Nanobody design against a bacterial DUF7689 domain-containing protein

The target is a DUF7689 domain-containing protein from bacteria, with this sequence: MREIIEQLFPRLRESGFEITSPPDPTYNCVAWAAGDITRWWWPAESPFSYWPAEVRRDESVASFLEAFATIGYEITDSGDVETTFEKVAVFASSDGIPTHVARQLIDGTWTSKLGRLEDIGHTVVNGVSGSEYGNAVLFLKRRILTTA

The starting nanobody, numbered sequentially rather than by an antibody scheme, is: QVQLVESGGGVVQTGDSLMLSCTVSGHTSSRNRIGWFRQTPRKQREFVAAIRWDNDSVIYGNSVKGRFTVSRDNAKNMVYLRMNSLKPEDTAVYFCAVSRNRFELAVEPEDYAYWGQGTQVTVSS

The two are predicted to dock like this:
């Protein structure tokens, strides 16, 4: 599996990554970034794919922004670590169509669910950039809810 | 609708080369992946190789990497699988398939919506 992932995401070979789960078709990248491992999140899917009911189901960066706003995310300028915030990055191809969402970990590294494949941890957000996902085009953040 | 037709299968000797063709008809998304799978009796379909329809992003299964090459000709609606250094273990029915738009990382049979009927490749020792 590692060799397949490196073929899909050549930058991971140099920048570094770690496989952190088995393959799982139950949830996708958007669900994983939202903290939901129980279902697929996608706006243009059949009724079996989740999207927030108040958000229009279209494959646009604006729809992704609105979907994450329903769970408390707002636009931020970068993927840089901000204490007490957690971040996600929305990827899009050169034609502006969203492709992927990655989630920032506390240490500033990133995690991505690779569709039906594994979760990975990757050192830098752009480790998954390239022909499959394009580039990160939008960063969102929300305040981490701390327990006492 | 999307239809796929494989051709180029046959009986060859160990060490030979063979090229399979897949004609893809109907409208698909430019982001679809065209994949080659193979199946022997009593086994699940094994991933062989895949190529993006909109770019030259390619993936190979471990058992064929370095020996097989996938390529495309969008003007002819064709995808090719060139198989070099064939072994008896490569004997199988070979299928081409088109992925769903939303399954960009399409290395499993479940990620493919449309399938051809298959073409037999038999490699004699």
């Amino acid at each position: 599996m590692r060799e397949i992932i490196e073929q899909l995401f050549p930058r991971l070979r140099e920048s570094g990554f770690e496989i952190t789960s088995p393959p799982d078709p139950t949830y996708n990248c958007v669900a994983w970034a939202a903290g939901d491992i129980t279902r697929w999140w996608w706006p243009a899917e059949s009724p079996f794919s989740y999207w927030p009911a108040e958000v229009r189901r279209d494959e646009s960066v604006a729809s992704f922004l609105e979907a994450f706003a329903t769970i408390g995310y707002e636009i931020t300028d970068s993927g840089d670590v901000e204490t007490t915030f957690e971040k996600v990055a929305v990827f899009a191809s050169s034609d502006g169509i969203p492709t992927h969402v990655a989630r920032q970990l506390i240490d500033g590294t990133w995690t991505s669910k690779l569709g039906r494949l594994e979760d990975i941890g990757h050192t830098v957000v752009n480790g998954v950039s390239g022909s499959e996902y394009g580039n990160a085009v939008l960063f969102l953040k929300r305040r981490i809810l701390t327990t006492a | 609708q999307v239809q796929l037709v494989e051709s180029g299968g046959g009986v060859v000797q160990t060490g030979d080369s063979l090229m399979l063709s897949c004609t893809v008809s109907g409208h698909t998304s430019s982001r679809n992946r065209i994949g080659w799978f193979r199946q022997t009796p009593r086994k699940q379909r094994e991933f062989v190789a895949a190529i993006r329809w909109d770019n030259d992003s390619v993936i190979y299964g471990n058992s064929v990497k370095g020996r097989f090459t996938v390529s495309r000709d969008n003007a002819k609606n064709m995808v090719y699988l060139r198989m070099n250094s064939l072994k008896p273990e490569d004997t199988a029915v070979y299928f081409c398939a088109v992925s769903r738009n939303r399954f960009e990382l399409a290395v499993e049979p479940e990620d493919y919506a449309y399938w051809g009927q298959g073409t037999q490749v038999t490699v004699s020792s």

All structures and binding outcomes here come from computation, and none has been measured.

The first candidate, Asp111Leu in the binder's CDR3, ranks worse than the starting design, which remains the reference. Asp111 forms a salt bridge with Arg116, in a loop of the target. Leucine still lies against that arginine but offers nothing to its positive charge, so the likely cost is the exchange of an ion pair for simple nonpolar contact.

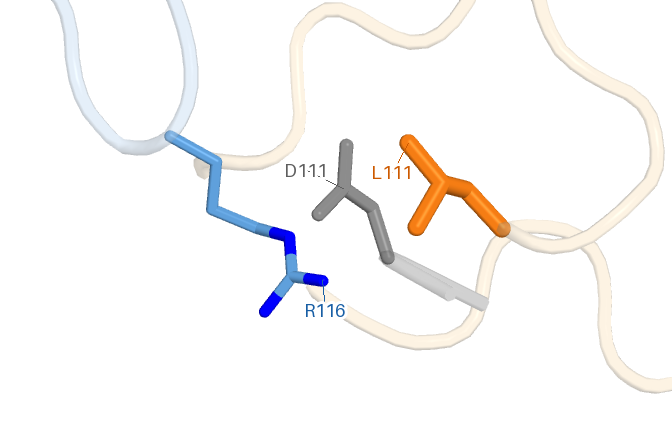
Asp111Leu beside target Arg116, with the old side chain in gray, the new one in orange and the target in blue. Dashes in these pictures mark polar contacts in a single prediction; the text counts only contacts that most of the models share.

Arg31Ser in CDR1, together with Leu105Ile in CDR3, is predicted to be tolerated, leaving the ranking about level and the reference unchanged. Arg31 makes a hydrogen bond to target Ser93 and a salt bridge with Asp95, whereas the short serine has no lasting contact. Leu105 sits in a hydrophobic patch formed by target Leu8, Phe9, Leu114 and Leu117, and also meets Glu132. Isoleucine gives up Glu132 but keeps the hydrophobic partners. This suggests that the Arg31 contacts are dispensable here and that the patch accepts a similar aliphatic side chain, although the two effects could offset each other.

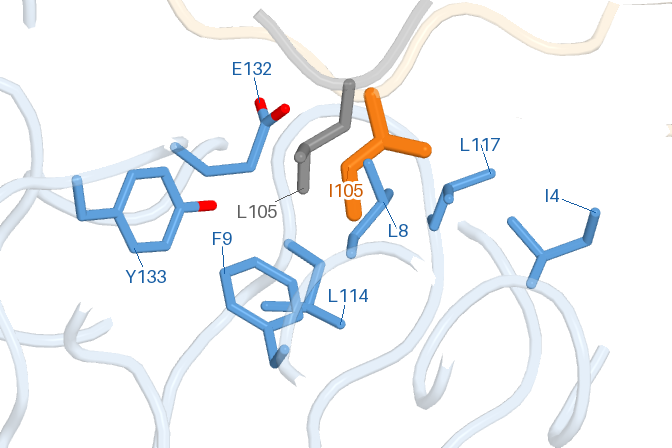
Leu105Ile among target Leu8, Phe9, Leu114, Leu117 and Glu132.

Combining Ile59Asp in CDR2 with Phe103Asp in CDR3 puts the candidate far behind in the prediction. In the reference, Ile59 rests against Ile4, Gln7 and Leu8 of a target helix, and Phe103 against target Trp40. With the aspartates, no reliable binding arrangement emerges, so there are no new contacts to read. Charged groups are costly to bury against nonpolar surfaces, which could explain trouble at either site.

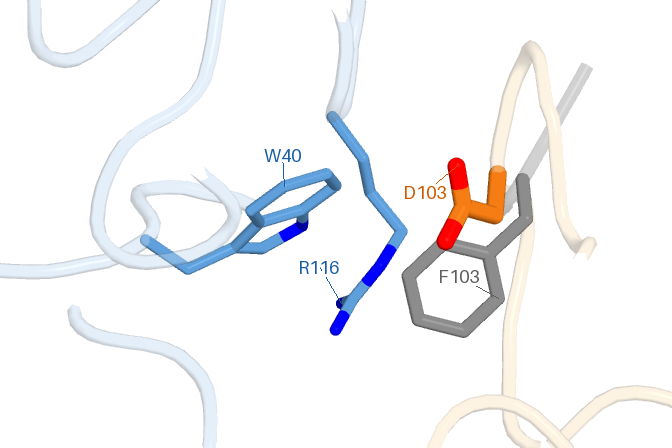
Phe103Asp with target Trp40 and Arg116.

Asn101Arg and Glu108Leu, both in CDR3, are together predicted to be advantageous, and this candidate becomes the reference. Neither original residue has a persistent target contact. Arg101 now forms a salt bridge with target Glu59, and Leu108 lies against Leu117, on a target strand. Meanwhile, binder Arg52 loses its salt bridge with Glu132, and binder Ile59 slips away from Ile4. The new ion pair, the added hydrophobic contact or both may outweigh those losses.

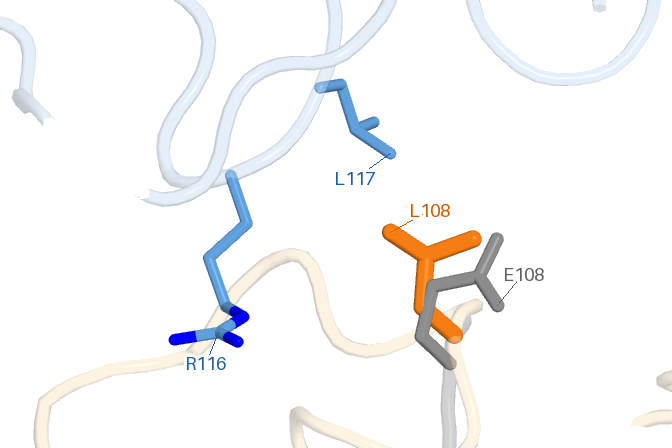
Glu108Leu next to target Arg116 and Leu117.

The next candidate adds Ser57Val in CDR2 and Arg101Ser in CDR3. It ranks better, and both edits are carried forward. Ser57 donates a hydrogen bond to target Glu132, while valine only grazes Ser131. Ser101 drops the salt bridge with target Glu59 and finds no regular partner. Elsewhere, binder Phe103 gains contact with Trp42, and framework Lys65 moves near the like-charged target Arg13. The contacts lost at the edited sites do not explain an improvement, though the new aromatic contact may contribute. The salt bridge from position 101 is evidently not essential to a good prediction.

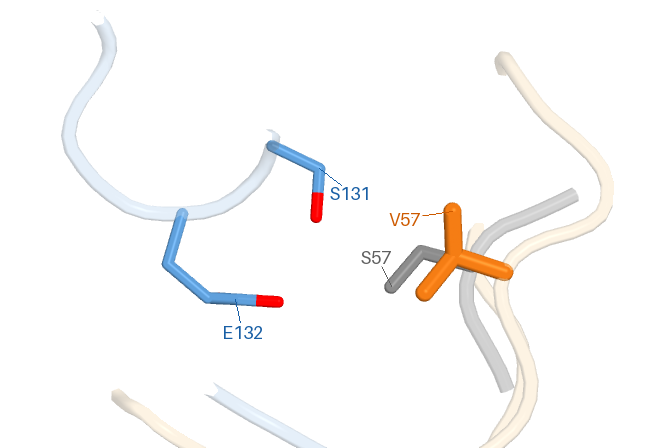
Ser57Val near target Ser131 and Glu132.

Arg33Lys, in CDR1, comes out far ahead in the prediction and becomes the new reference. Both side chains form a salt bridge with Glu132 in a target loop, so the visible differences lie elsewhere. Binder Arg102 gains a hydrogen bond to Ser93 and a salt bridge with Asp95, while Leu105 loses contact with Leu117. One reading is that the slimmer lysine keeps the charge pairing while letting CDR3 settle more favorably. The mechanism is uncertain, but the large gain belongs to this single edit.

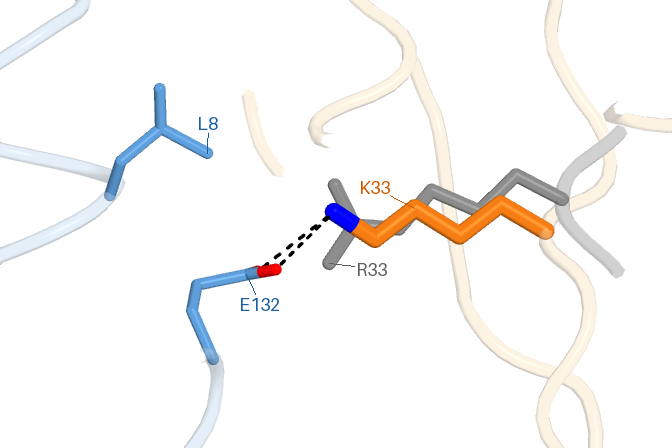
Arg33Lys with target Leu8 and Glu132.

Ile59Glu is predicted to be severely damaging. The binder's isoleucine covers Gln7 and Leu8 on the target helix, and with glutamate in its place the complex can no longer be modelled with confidence. Alongside the earlier candidate carrying Asp59, this suggests that the helix face needs nonpolar cover and is a poor home for a carboxylate. Here the edit stands alone, so an acid at position 59 is enough to cause the predicted loss.

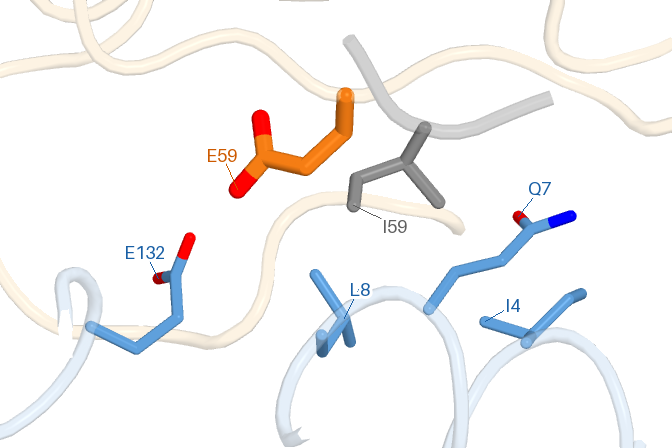
Ile59Glu facing target Ile4, Gln7, Leu8 and Glu132.

With Arg52Tyr in CDR2 and Leu105Pro in CDR3, the design ranks far worse than the reference. Arg52 donates a hydrogen bond to the backbone of target Ser131; tyrosine instead lies against Ser131 and Glu132 and hydrogen-bonds to the latter. Pro105 keeps Leu8, Phe9, Leu114 and Tyr133, and trades Glu132 for Leu117. Nearby, binder Phe103 picks up Thr99 and binder Glu104 picks up Trp40, but Arg102 loses its hold on Ser93 and Ile97. Proline may bend CDR3 unfavorably, or the loss of positive charge near Glu132 may matter. Plentiful contacts do not rescue the pair, and neither edit can be blamed individually.

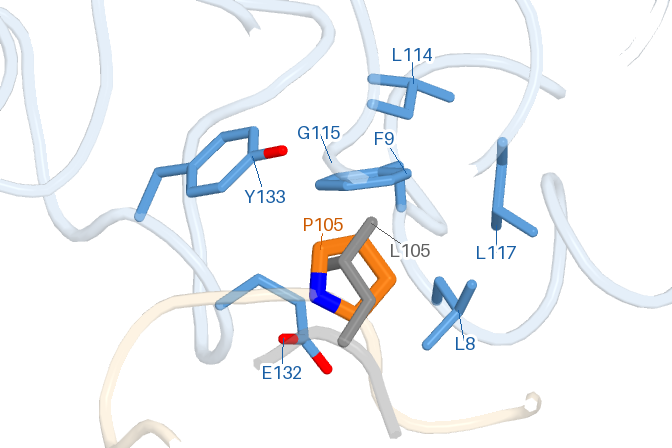
Leu105Pro among target Leu8, Phe9, Leu114, Leu117 and Tyr133.

Leu105Met on its own is predicted to weaken binding. The reference leucine touches target Leu8, Phe9, Leu114, Glu132 and Tyr133. Methionine retains the aromatic residues and reaches Leu117, but lets go of the rest, and binder Val107 also loses Leu8. A flexible, unbranched chain seems to fill this patch less well than leucine or the isoleucine seen earlier, so hydrophobicity alone is probably not sufficient.

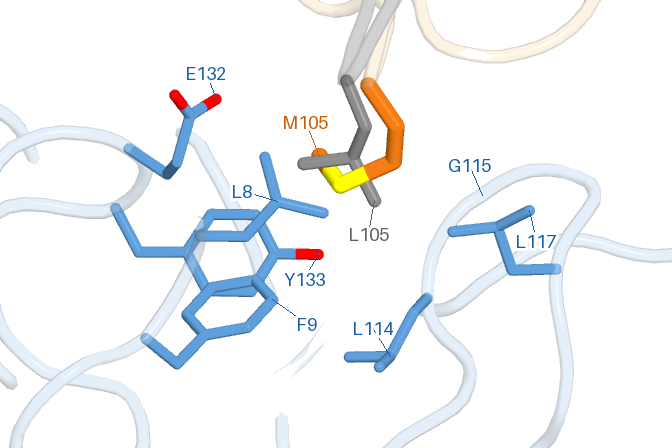
Leu105Met surrounded by target Leu8, Phe9, Leu114, Leu117, Glu132 and Tyr133.

Val57Phe makes essentially no difference to the prediction, and the reference keeps its valine. Where valine just brushes target Ser131, the aromatic ring spreads across Leu8, Ser131 and Glu132. Binder Val107 loses Leu8 at the same time. There is room for a large side chain at position 57, but the extra contact brings no net predicted benefit.

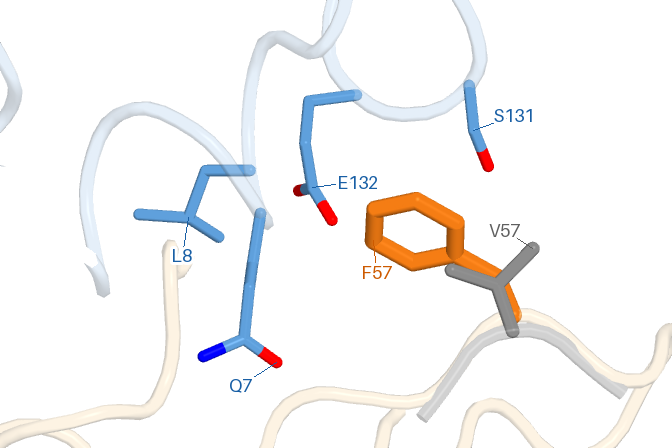
Val57Phe with target Gln7, Leu8, Ser131 and Glu132.

The candidate carrying Leu108Trp falls far behind in the prediction. Leucine lies against target Arg116 and Leu117, and tryptophan keeps both while extending to Pro23. Other parts of the binder pull away, however: Arg31 loses its salt bridge with Asp95, Arg102 its hydrogen bond to Ser93, and Leu105 its contact with Leu8. The bulky ring may shift how the whole nanobody sits, gaining surface locally at the expense of the wider interface.

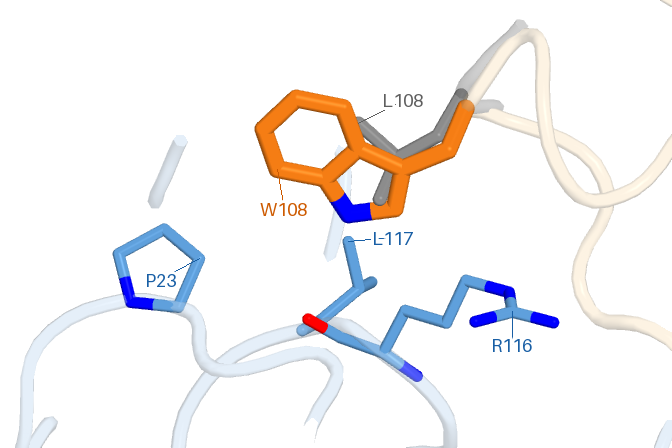
Leu108Trp beside target Pro23, Arg116 and Leu117.

Val57Leu is predicted to be tolerated, with no gain to carry forward. Like valine, leucine makes only glancing contact with target Ser131. The added carbon finds nothing more to cover, consistent with a position at the rim of the interface.

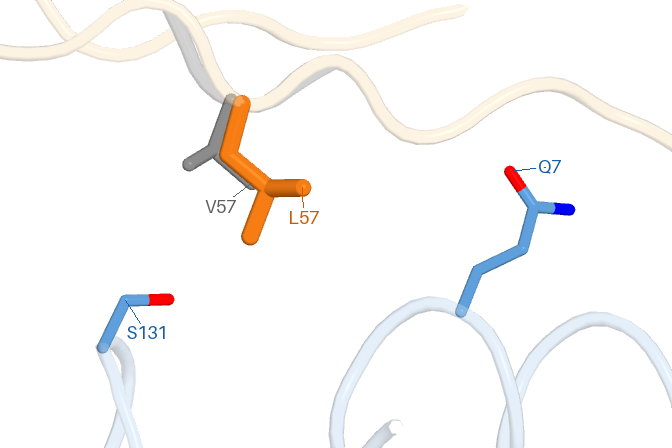
Val57Leu near target Gln7 and Ser131.

Phe103Gln paired with Leu105Trp ranks far worse. In the reference, Phe103 rests against target Trp42, Glu59 and Ile97, while Leu105 occupies the patch around Leu8, Phe9 and Leu114. The edited binder has no dependable modelled position on the target. Glutamine removes an aromatic surface, and tryptophan may be too large for a site that suits leucine, so either or both could be responsible.

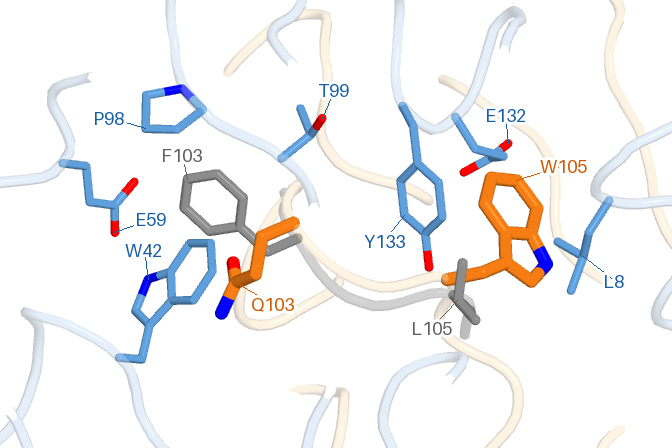
Phe103Gln and Leu105Trp with target Leu8, Trp42, Glu59, Thr99, Glu132 and Tyr133.

For Val57Asn, the predicted outcome is neutral and the reference stays. Asparagine turns valine's faint contact with target Ser131 into a hydrogen bond. At an exposed site, such a bond probably replaces one to water, which would leave little net gain.

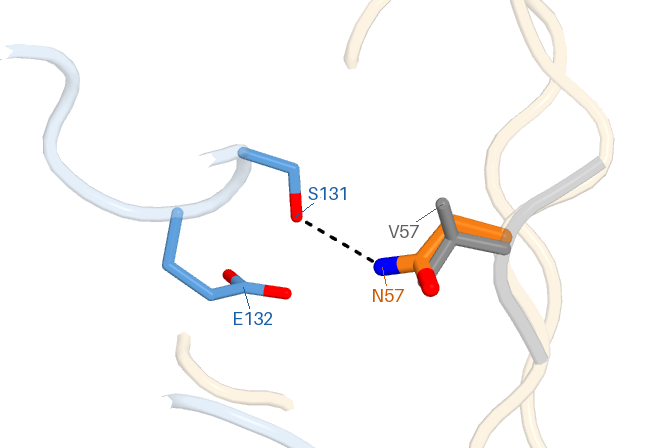
Val57Asn next to target Ser131 and Glu132.

Lys33Arg with Glu104Leu is predicted to weaken binding greatly. The restored arginine keeps the salt bridge with target Glu132. Glu104, in CDR3, pairs with target Arg116 while lying near the like-charged Glu45; leucine gives up both and meets Trp40 instead. Binder Phe103 gains Thr99 and Leu105 regains Leu117, but Arg102 loses Ser93, Val107 loses Leu8, and Leu108 loses Arg116. Undoing the strongly favored lysine could account for much of the drop, so the cost of removing Glu104 remains unknown.

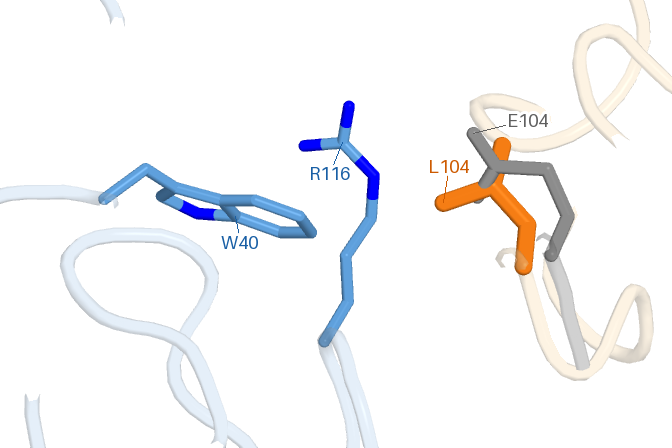
Glu104Leu with target Trp40 and Arg116.

Returning to serine with Val57Ser leaves the ranking about where it is, so valine is retained. Serine skims target Ser131 and Glu132, little more than valine does, and binder Val107 loses contact with Leu8. Since this reversal has no clear cost, the earlier gain from Ser57Val with Arg101Ser may owe more to the change at position 101, although lysine has since replaced Arg33.

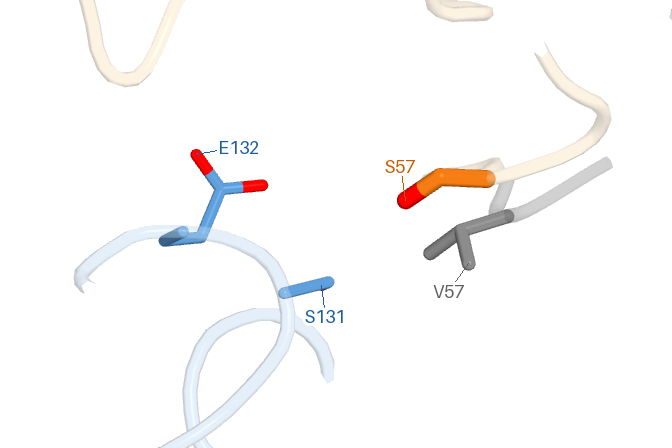
Val57Ser beside target Ser131 and Glu132.

Arg31Ile and Lys33Arg together come out far behind in the prediction. Isoleucine loses the Arg31 salt bridge with target Asp95 and makes no stable contact, while Arg33 still pairs with Glu132. Binder Leu105 regains Leu117 and Arg100 moves away from the like-charged Arg116, but Phe103 loses target Glu59 and Val107 loses Leu8. Because Arg31Ser was tolerated in an earlier pair, the return to arginine at position 33 is the likelier cause, though these edits are not separated.

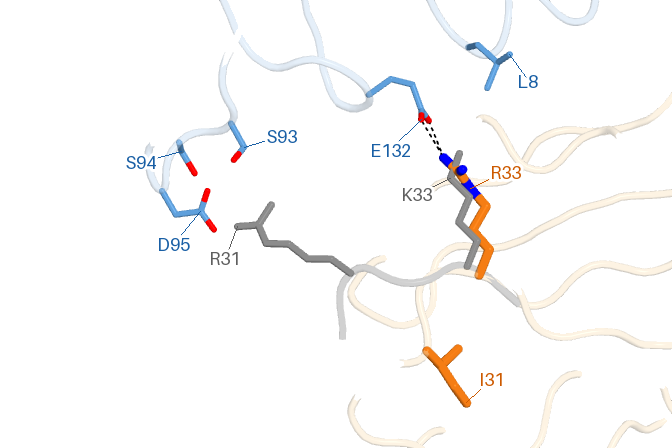
Arg31Ile and Lys33Arg with target Leu8, Ser93, Ser94, Asp95 and Glu132.

The best design overall is the reference established by Arg33Lys. It differs from the start by Arg33Lys, Ser57Val, Asn101Ser and Glu108Leu, ranks far better in the prediction, and has a confidently modelled interface. Its sequence is: QVQLVESGGGVVQTGDSLMLSCTVSGHTSSRNKIGWFRQTPRKQREFVAAIRWDNDVVIYGNSVKGRFTVSRDNAKNMVYLRMNSLKPEDTAVYFCAVSRSRFELAVLPEDYAYWGQGTQVTVSS

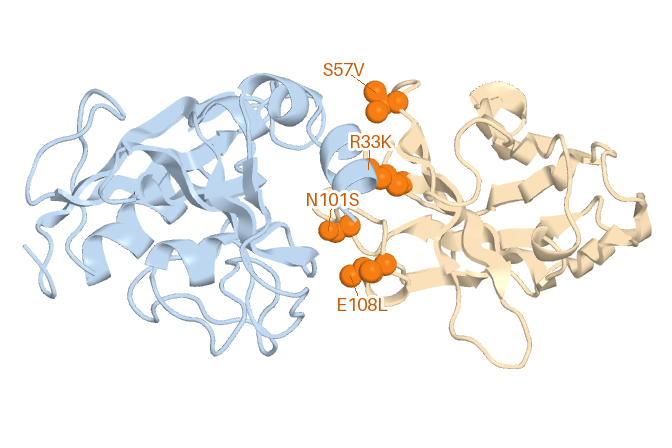
The final complex, with the target in pale blue, the binder in pale orange and side chains that differ from the start as orange spheres.

The predictions favor a binder that covers this target's hydrophobic surface with closely fitting nonpolar side chains. Binder Ile59 lies against the helix at Gln7 and Leu8, and Leu105 fills the patch of Leu8, Phe9, Leu114 and Tyr133, where isoleucine also appears acceptable. Val107 and Leu108 cover target Leu117. Phe103 meets Trp42 and Ile97 and is prudent to keep aromatic, although it is only ever changed alongside another residue.

Around that core, the predictions favor complementary charges. The clearest preference is for lysine over arginine at binder position 33, opposite target Glu132. Asp111 should stay acidic opposite Arg116, which also pairs with binder Glu104. Arg102 and Arg31 address target Asp95, with Arg31 apparently the less necessary in the starting background, and Arg52 bonds to the backbone of Ser131. Position 57 accepts small, large, polar and nonpolar residues alike, and position 101 needs no salt bridge. The changes to avoid are an acid at 59, methionine at 105, tryptophan at 108, leucine at 111 and a return to arginine at 33, while proline and tryptophan at 105 are suspect on the evidence of paired edits.